# Mutating an antibody against a DUF4222 protein

The target is a bacterial DUF4222 domain-containing protein.

Target sequence: METIRRTRGVPAKRGGRVFDRNLGRFGTIMSARAGYLRIRLDGSRYPTCYHPTWRLDYLDDQGQVIKSTAE

Starting antibody Fv, numbered sequentially along each chain: VH: QVQLVQSGAEVKKPGASVKVSCKASGYNIRLHIMNWMRQAPGQGLEWMGWIFARYGSTTYADKFQGRVTFTLDTSISTAYMELSRLRSDDTAVYYCARRNLSQPPQPIDKWGQGTLVTVSS VL: DVVMTQSPLSLPVTLGQPASISCRSSQSLDEGGDLGALHWYLQKPGQSPQLLIYLDSERAWGVPDRFSGSGSGTDFTLKISRVEAEDVGVYYCMQDLQVPFTFGQGTKLEIK

Predicted starting complex, target first:
Amino acid sequence: METIRRTRGVPAKRGGRVFDRNLGRFGTIMSARAGYLRIRLDGSRYPTCYHPTWRLDYLDDQGQVIKSTAE
Amino acid sequence: QVQLVQSGAEVKKPGASVKVSCKASGYNIRLHIMNWMRQAPGQGLEWMGWIFARYGSTTYADKFQGRVTFTLDTSISTAYMELSRLRSDDTAVYYCARRNLSQPPQPIDKWGQGTLVTVSS
Amino acid sequence: DVVMTQSPLSLPVTLGQPASISCRSSQSLDEGGDLGALHWYLQKPGQSPQLLIYLDSERAWGVPDRFSGSGSGTDFTLKISRVEAEDVGVYYCMQDLQVPFTFGQGTKLEIK
């Protein structure tokens, strides 16, 4: 997780909330694997792999966007 | 209690633009996603895209990119869809439809009554 | 794009008999889990669509339990255990796992 934060400039953390700007879904960061995030979308049982900078909004505890990634 | 009430039917000439309104009641339009679909006469449903006012974000289906614009006026709880450079194959009933983002999240769960847009010369 | 293919396209049914509608996706809808992104809508004559079933098998609020959804991967089924006159209309499956969101072509259910 720390490597992704440093190398990608995103506030990724376990339990961090995100918004998928492609699908229009909220999710929770569960873990990191091989430079990708494992994010469980709300309503899904299992996490899926996300590139940390592809169409994600990173959220604070109040649901406010603190980092938006490009395209 | 949740209702989506759309503007009335419109007749347009090719090359014109149309702007359909969708007034929401019974929920906060800012906190949920508004989708737009259309249905040509005697045909199936086609997704056009969505807008989310909370984060100021939109997604347009590639087919409509460059011709369609979604906007919202949260002060009057109203969503808008504007389609430009109309042609005869844009004749359809246009729907607004809410995607409920409350926990647990729902798919598209409430639809407006539809707005017939007829494009003819 | 994910193509959603319904069969049959026309479904005449005798009142009180069961009905079954198939929906097949061109790509698996089981992305990373056992929850699908497949939903079913009913458009009654002269009305806008209404949600029947979501997440493959969950009934929407107020939907009678004679409606059930099942399936996974690429193959999904909507069943009506005993068809009533109010069930007449066009049934659509829809996926929202991938953009663009896509619908099946519709199955028109009518009483024969």
């Amino acid at each position: 997780m720390e490597t992704i934060r440093r190398t990608r400039g995103v506030p990724a953390k376990r339990g961090g909330r995100v918004f998928d700007r492609n699908l229009g879904r909220f999710g929770t960061i569960m873990s990191a694997r091989a430079g990708y995030l494992r994010i469980r979308l709300d309503g899904s049982r299992y996490p899926t792999c996300y590139h940390p900078t592809w169409r994600l909004d990173y959220l604070d505890d109040q649901g406010q966007v603190i980092k938006s990634t490009a395209e | 209690q949740v209702q989506l009430v759309q503007s009335g039917a419109e007749v347009k000439k090719p090359g014109a633009s149309v702007k359909v309104s969708c007034k929401a009641s019974g929920y906060n339009i800012r906190l949920h996603i508004m989708n737009w679909m259309r249905q040509a006469p005697g045909q199936g449903l086609e997704w056009m895209g969505w807008i989310f006012a909370r984060y100021g974000s939109t997604t347009y289906a590639d087919k409509f990119q460059g011709r369609v614009t979604f906007t919202l006026d949260t002060s009057i709880s109203t969503a808008y869809m504007e389609l430009s450079r109309l042609r005869s194959d844009d004749t359809a009933v246009y729907y607004c439809a809410r995607r409920n983002l409350s926990q647990p999240p729902q798919p598209i769960d409430k639809w407006g009554q539809g707005t017939l847009v007829t494009v003819s010369s | 794009d994910v193509v959603m293919t319904q069969s049959p396209l026309s479904l005449p049914v005798t009142l009180g008999q069961p009905a079954s509608i198939s929906c097949r996706s061109s790509q698996s809808l089981d992305e990373g889990g056992d929850l699908g992104a497949l939903h079913w809508y009913l458009q009654k004559p002269g009305q806008s669509p209404q949600l029947l079933i979501y997440l493959d098998s969950e009934r929407a609020w107020g939907v009678p339990d004679r409606f059930s959804g099942s399936g996974s991967g690429t193959d999904f089924t909507l069943k009506i255990s005993r068809v009533e006159a109010e069930d007449v209309g066009v049934y659509y499956c829809m996926q929202d796992l991938q953009v663009p969101f896509t619908f099946g072509q519709g199955t028109k259910l009518e009483i024969k």

All structures and binding changes described here are computed predictions, not lab measurements.

## The heavy-chain loops and target F19 and F26

The first mutant, heavy-chain F52I + light-chain G33A, is predicted to destabilize the complex severely relative to the starting design, which is the current lead. Heavy-chain F52 rests against target F19 and F26, while light-chain G33 only grazes target Y46. Isoleucine keeps the hydrophobicity but gives up a flat ring that may suit those two phenylalanines. The mutant cannot be placed reliably on the target, so its new contacts are unknown.

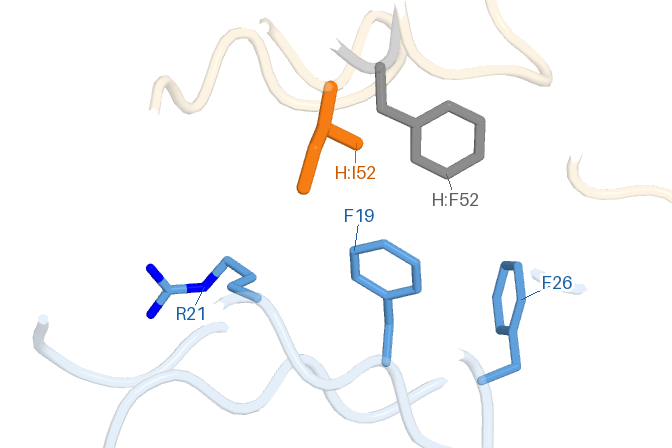
Heavy-chain F52I beside target F19, R21 and F26, with the old side chain in gray, the new one in orange and the target's residues in blue. These views use one predicted model apiece and draw its polar contacts as dashes; the description keeps to bonds found in a majority of the models.

When heavy-chain Y55L + light-chain E31D is introduced into the current lead, predicted binding declines sharply. Heavy-chain Y55 lies against target F19, F26, L59 and V65 and hydrogen-bonds to the backbone of target G63. Leucine has less reach and no hydroxyl. Light-chain E31, which just brushes target T48, becomes shorter but keeps its charge. With no dependable structure for the mutant, neither mutation can be singled out.

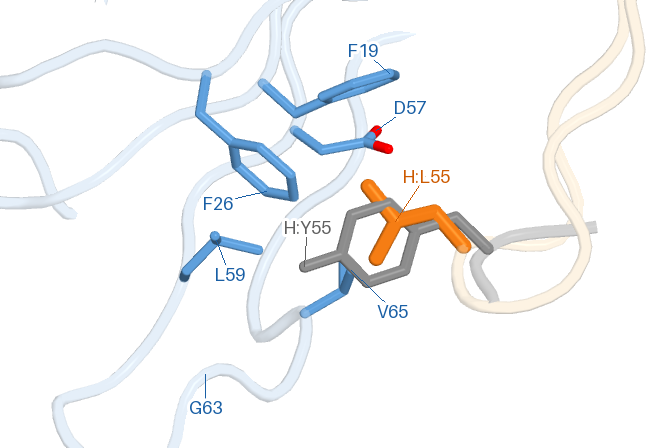
Heavy-chain Y55L among target F19, F26, L59, G63 and V65.

Engineered into the current lead, heavy-chain W50Q + L101W greatly loosens modelled binding. Heavy-chain W50 spreads across target F19, R21, L23 and G24, a surface that a small, polar glutamine would struggle to cover. Heavy-chain L101 meets target F26, where tryptophan might be too bulky. Both explanations are inferences, since the mutant's position on the target is uncertain.

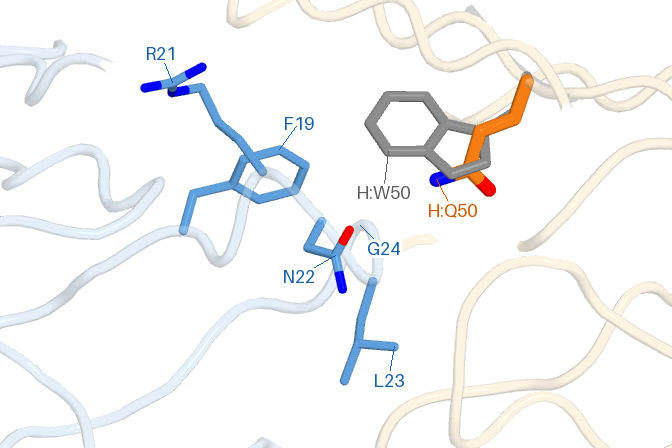
Heavy-chain W50Q, overlaid on the current lead's pose, with target F19, R21, L23 and G24.

Heavy-chain I33V + Y55L is strongly unfavorable for predicted binding. Heavy-chain I33 sits against target F19 and G24, so both mutations trim side chains around the same target phenylalanine. That could leave the patch underpacked, though no trustworthy model of the complex emerges to show it.

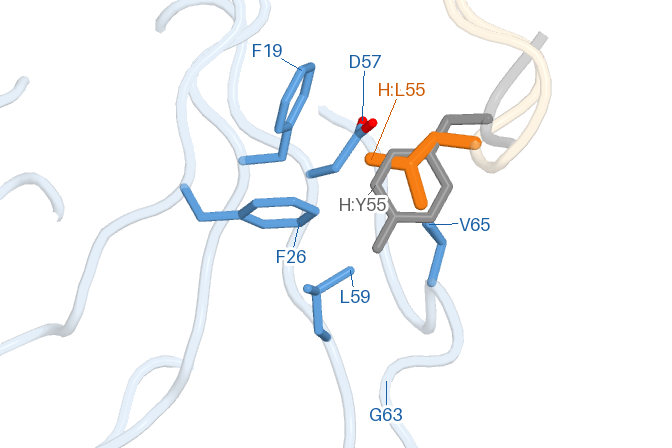
Heavy-chain Y55L facing target F19, F26 and V65.

With heavy-chain Y55L + light-chain L35E introduced, computed affinity falls steeply. Light-chain L35 makes only glancing contact with target G43, and a glutamate there could bring negative charge close to target D42. The new contacts are unresolved, so that possible repulsion cannot be separated from the loss of the tyrosine.

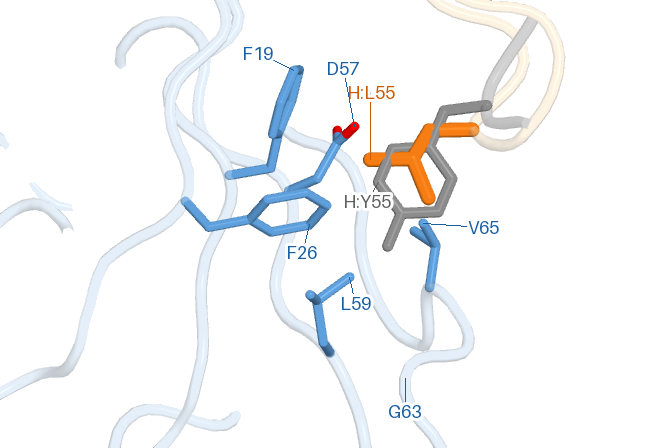
Heavy-chain Y55L with target F19, F26, D57 and G63 nearby.

Following heavy-chain W50T + P105Y, predicted affinity drops far below that of the current lead. Threonine offers much less surface than the tryptophan lying across target F19, R21, L23 and G24. Heavy-chain P105 leans on target D42, and replacing it with tyrosine adds bulk while removing a constraint on the CDR-H3 backbone. Either change could matter, and the mutant has no clear binding mode.

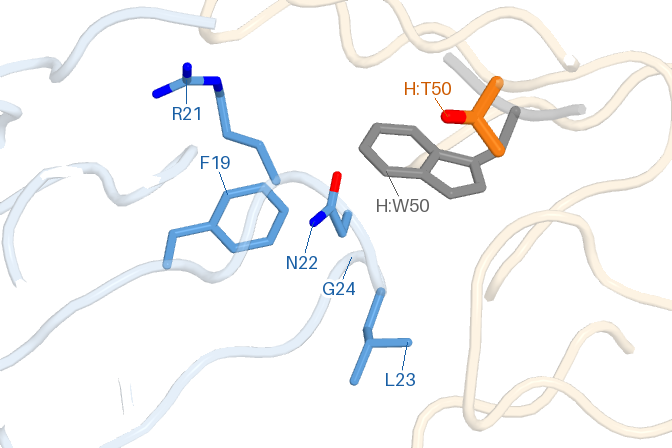
Heavy-chain W50T beside target F19, R21, L23 and G24.

Heavy-chain Y55W + light-chain Q98H markedly destabilizes the modelled complex. Tryptophan keeps heavy-chain position 55 aromatic, but it is wider and lacks tyrosine's hydroxyl, so it may fit differently between target F26 and G63. Light-chain Q98 only skims target L23. No reliable structure shows what either replacement does.

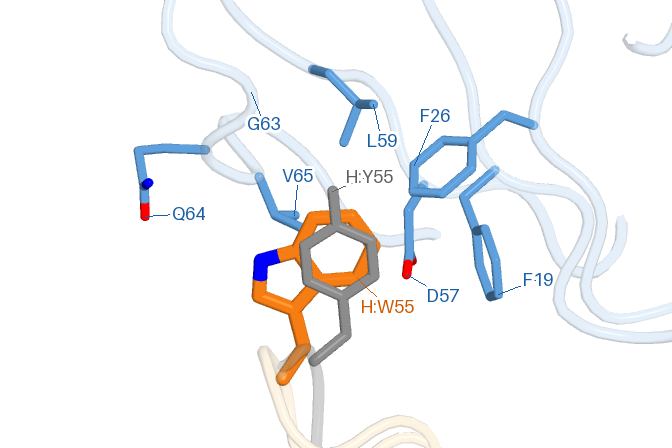
Heavy-chain Y55W among target F19, F26, G63, Q64 and V65.

When heavy-chain Y55R + R99Q enters the current lead, predicted binding declines heavily. The first mutation puts a charge where tyrosine meets a largely hydrophobic patch. The second removes a positive charge near target R25, which might help, but also replaces a residue that hydrogen-bonds to the backbone of target L23. Any electrostatic relief appears to be outweighed, although the mutant's contacts remain unknown.

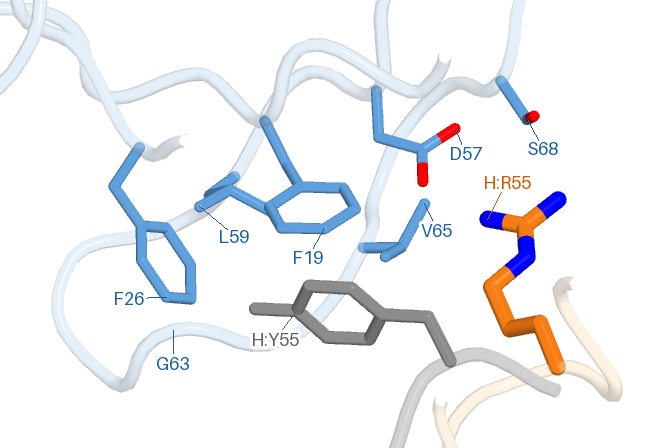
Heavy-chain Y55R, overlaid on the current lead's pose, with target F19, F26, D57 and V65.

## The rim around target N22, L23 and R25

Built into the current lead, light-chain E31A + F101L loosens predicted binding substantially. Both original residues are peripheral, with light-chain E31 just reaching target T48 and light-chain F101 just reaching target L23. Such faint contacts do not explain so large a loss, and the mutant yields no dependable complex.

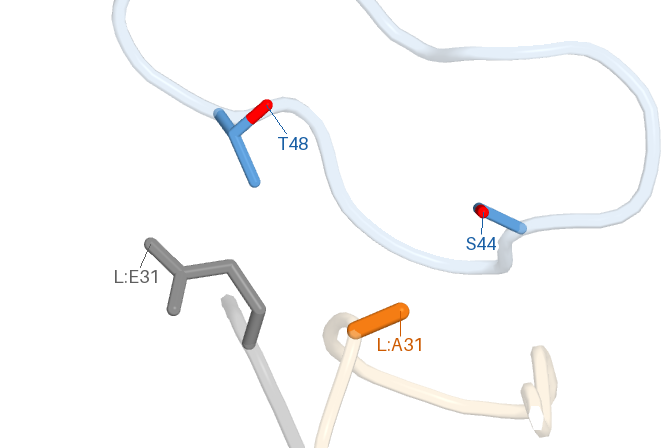
Light-chain E31A, overlaid on the current lead's pose, near target S44 and T48.

Heavy-chain S57N + light-chain D96S is highly unfavorable for computed binding. Heavy-chain S57 hardly meets target F19, whereas light-chain D96 forms a salt bridge and a backbone hydrogen bond with target R25. Serine cannot supply that negative charge. Still, the mutant's placement is uncertain, and an altered loop shape or the larger asparagine could equally be responsible.

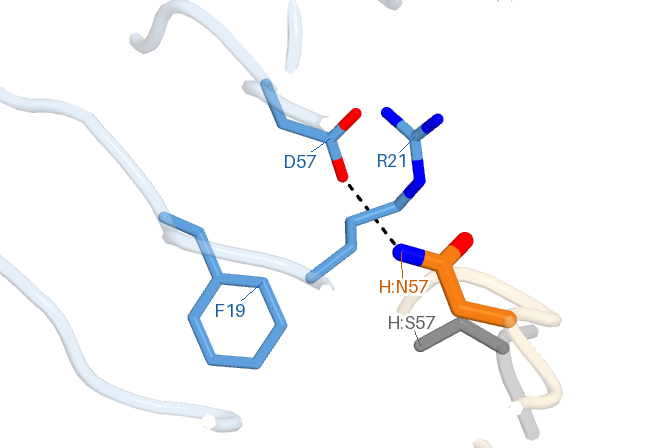
Heavy-chain S57N near target F19, R21 and D57.

With light-chain L55I + V99T introduced, predicted affinity falls, though less drastically than in the preceding mutants. Light-chain L55 has no consistent target contact, while light-chain V99 rests on target N22. Threonine resembles valine in shape but trades a methyl for a hydroxyl, which may make that packing less favorable. The mutant's structure is too uncertain to confirm this.

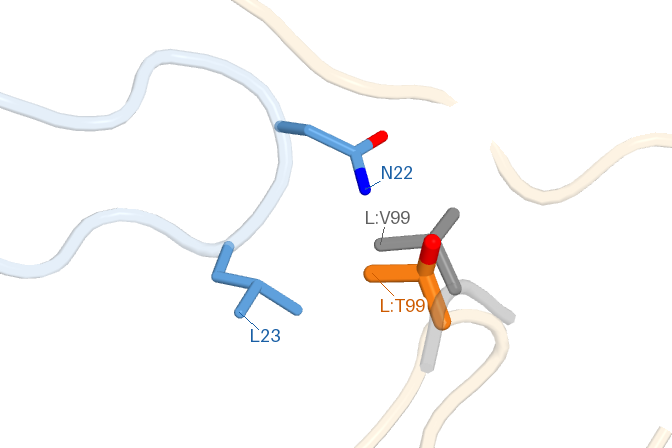
Light-chain V99T beside target N22 and L23.

After heavy-chain W50T + light-chain L35Q, expected affinity decreases greatly against the current lead, still the starting design. The light-chain mutation makes a marginal contact with target G43 more polar, and the heavy-chain mutation again removes the broad ring over target F19, R21, L23 and G24. No clear binding mode results. Every mutant lacking heavy-chain W50 fares badly, which suggests the ring matters, though it is never changed alone.

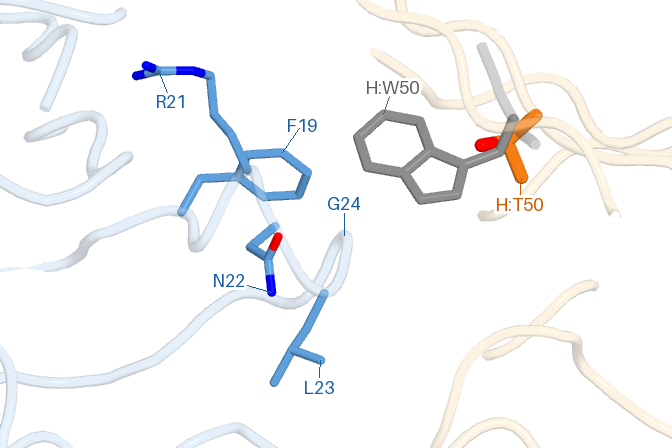
Heavy-chain W50T with target F19, R21, N22, L23 and G24.

## CDR-L1, the heavy-chain loops and target D42 to Y46

Heavy-chain Q106S + light-chain A37Q stabilizes the predicted complex and becomes the current lead. Heavy-chain position 106 makes no lasting target contact before or after, and light-chain position 37 only grazes target R25 as either alanine or glutamine.

The visible changes lie elsewhere. Heavy-chain R99 is no longer close to the like charge of target R25, and light-chain D96 loses its salt bridge and backbone hydrogen bond to that same arginine. One reading is that the loops settle differently and the relief from repulsion outweighs the lost bonds. Neither mutation can take the credit alone, but the salt bridge is evidently dispensable in this setting.

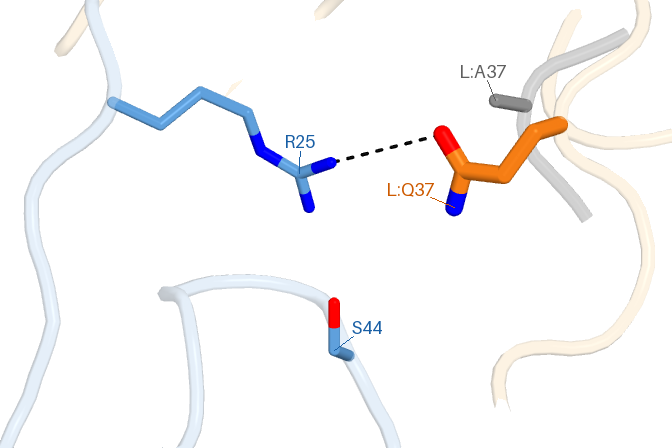
Light-chain A37Q near target R25 and S44.

When heavy-chain Y55L + light-chain G36A is added to the current lead, predicted binding improves, and both mutations are carried forward with the previous pair. Heavy-chain L55 keeps the contacts with target F19 and F26 but gives up those with L59, V65 and the G63 backbone. Light-chain A36, like the glycine it replaces, has no steady partner on the target.

Elsewhere, heavy-chain P104 now meets target D42, and light-chain D34 meets target Y46. Heavy-chain L101 leaves target F26, while heavy-chain R54 and Q103 lose hydrogen bonds to the target's Q62 backbone and D42, respectively. Alanine is less flexible than glycine and may steady CDR-L1 against the target. Since heavy-chain Y55L also appears in three much poorer mutants, its effect seems to depend on the accompanying mutation, the changed lead, or both.

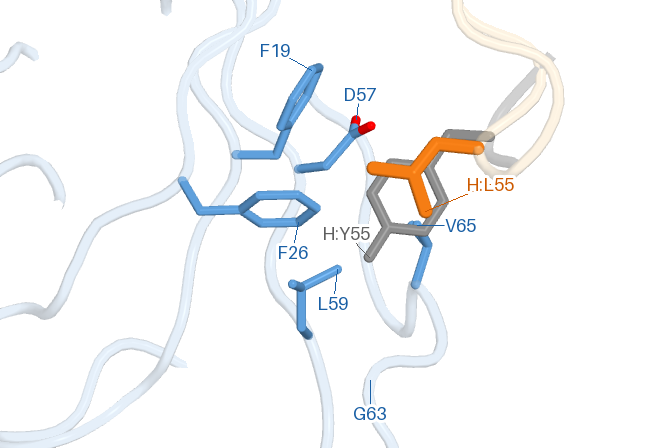
Heavy-chain Y55L alongside target F19, F26, L59, G63 and V65.

Engineered into the current lead, heavy-chain I33V + Q103E loosens modelled binding by a wide margin. Valine retains isoleucine's contact with target G24, and heavy-chain position 103 has no stable target contact in either form. Heavy-chain W50, L55 and R99 gain packing against target N22, L59 and R25, respectively, but R99 loses its hydrogen bonds to the backbone of target L23 and G24. Those bonds may be worth more than the added packing. The glutamate might also be repelled by target D42, which this position reaches in earlier leads.

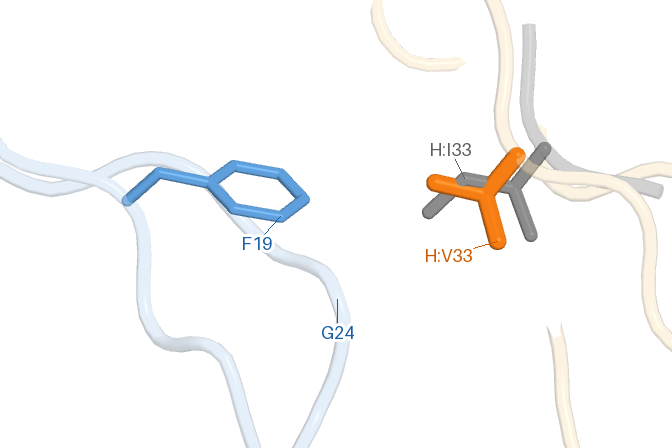
Heavy-chain I33V beside target F19 and G24.

Heavy-chain Q103E + light-chain L35E is very unfavorable for predicted binding. Light-chain L35 lies against target R45 in the current lead, and glutamate turns that contact into a salt bridge. An exposed ion pair competes with water, so it may not repay the loss of leucine's packing. Heavy-chain E103 again makes no consistent target contact. Both mutations add negative charge near the loop carrying target D42, a plausible but unproven liability.

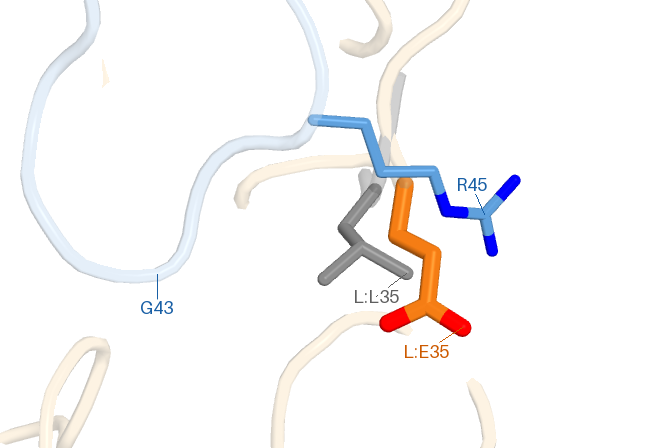
Light-chain L35E beside target G43 and R45.

## The whole interface

The best design carries heavy-chain Y55L + Q106S and light-chain G36A + A37Q. Its predicted binding is far better than the starting design's, although confidence in the modelled interface is only moderate.

Final sequence: VH: QVQLVQSGAEVKKPGASVKVSCKASGYNIRLHIMNWMRQAPGQGLEWMGWIFARLGSTTYADKFQGRVTFTLDTSISTAYMELSRLRSDDTAVYYCARRNLSQPPSPIDKWGQGTLVTVSS VL: DVVMTQSPLSLPVTLGQPASISCRSSQSLDEGGDLAQLHWYLQKPGQSPQLLIYLDSERAWGVPDRFSGSGSGTDFTLKISRVEAEDVGVYYCMQDLQVPFTFGQGTKLEIK

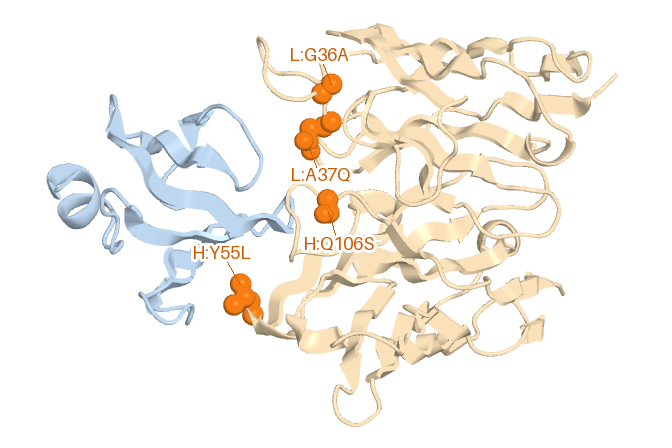
The final complex, with the target in pale blue, the antibody in pale orange and the side chains that differ from the start as orange spheres.

The predictions favor hydrophobic cover over target F19 and F26, supplied by an aromatic heavy-chain F52 and, in this background, a leucine at heavy-chain position 55. Beside them, the broad ring of heavy-chain W50 spans target F19, R21, L23 and G24, flanked by heavy-chain I33 on target G24 and light-chain V99 on target N22. Polar side chains secure the target's backbone: heavy-chain T59 bonds to target R21, heavy-chain R54 to target G63, and heavy-chain R99 to target L23 and G24.

Along target D42 to Y46, the models favor close packing and backbone hydrogen bonds. Heavy-chain P104 and P105 meet target D42 and G43. Light-chain G33 hydrogen-bonds to target R45, light-chain D34 bonds to the backbone of target R45 and Y46, and the nonpolar light-chain L35 rests against target R45.

Because every mutant contains two mutations, the cautions are tentative. The predictions argue against shrinking heavy-chain W50 or F52, disturbing the hydrogen bonds of heavy-chain R99, putting arginine or tryptophan at heavy-chain position 55, or placing glutamate at heavy-chain position 103 or light-chain position 35, even where it offers a salt bridge.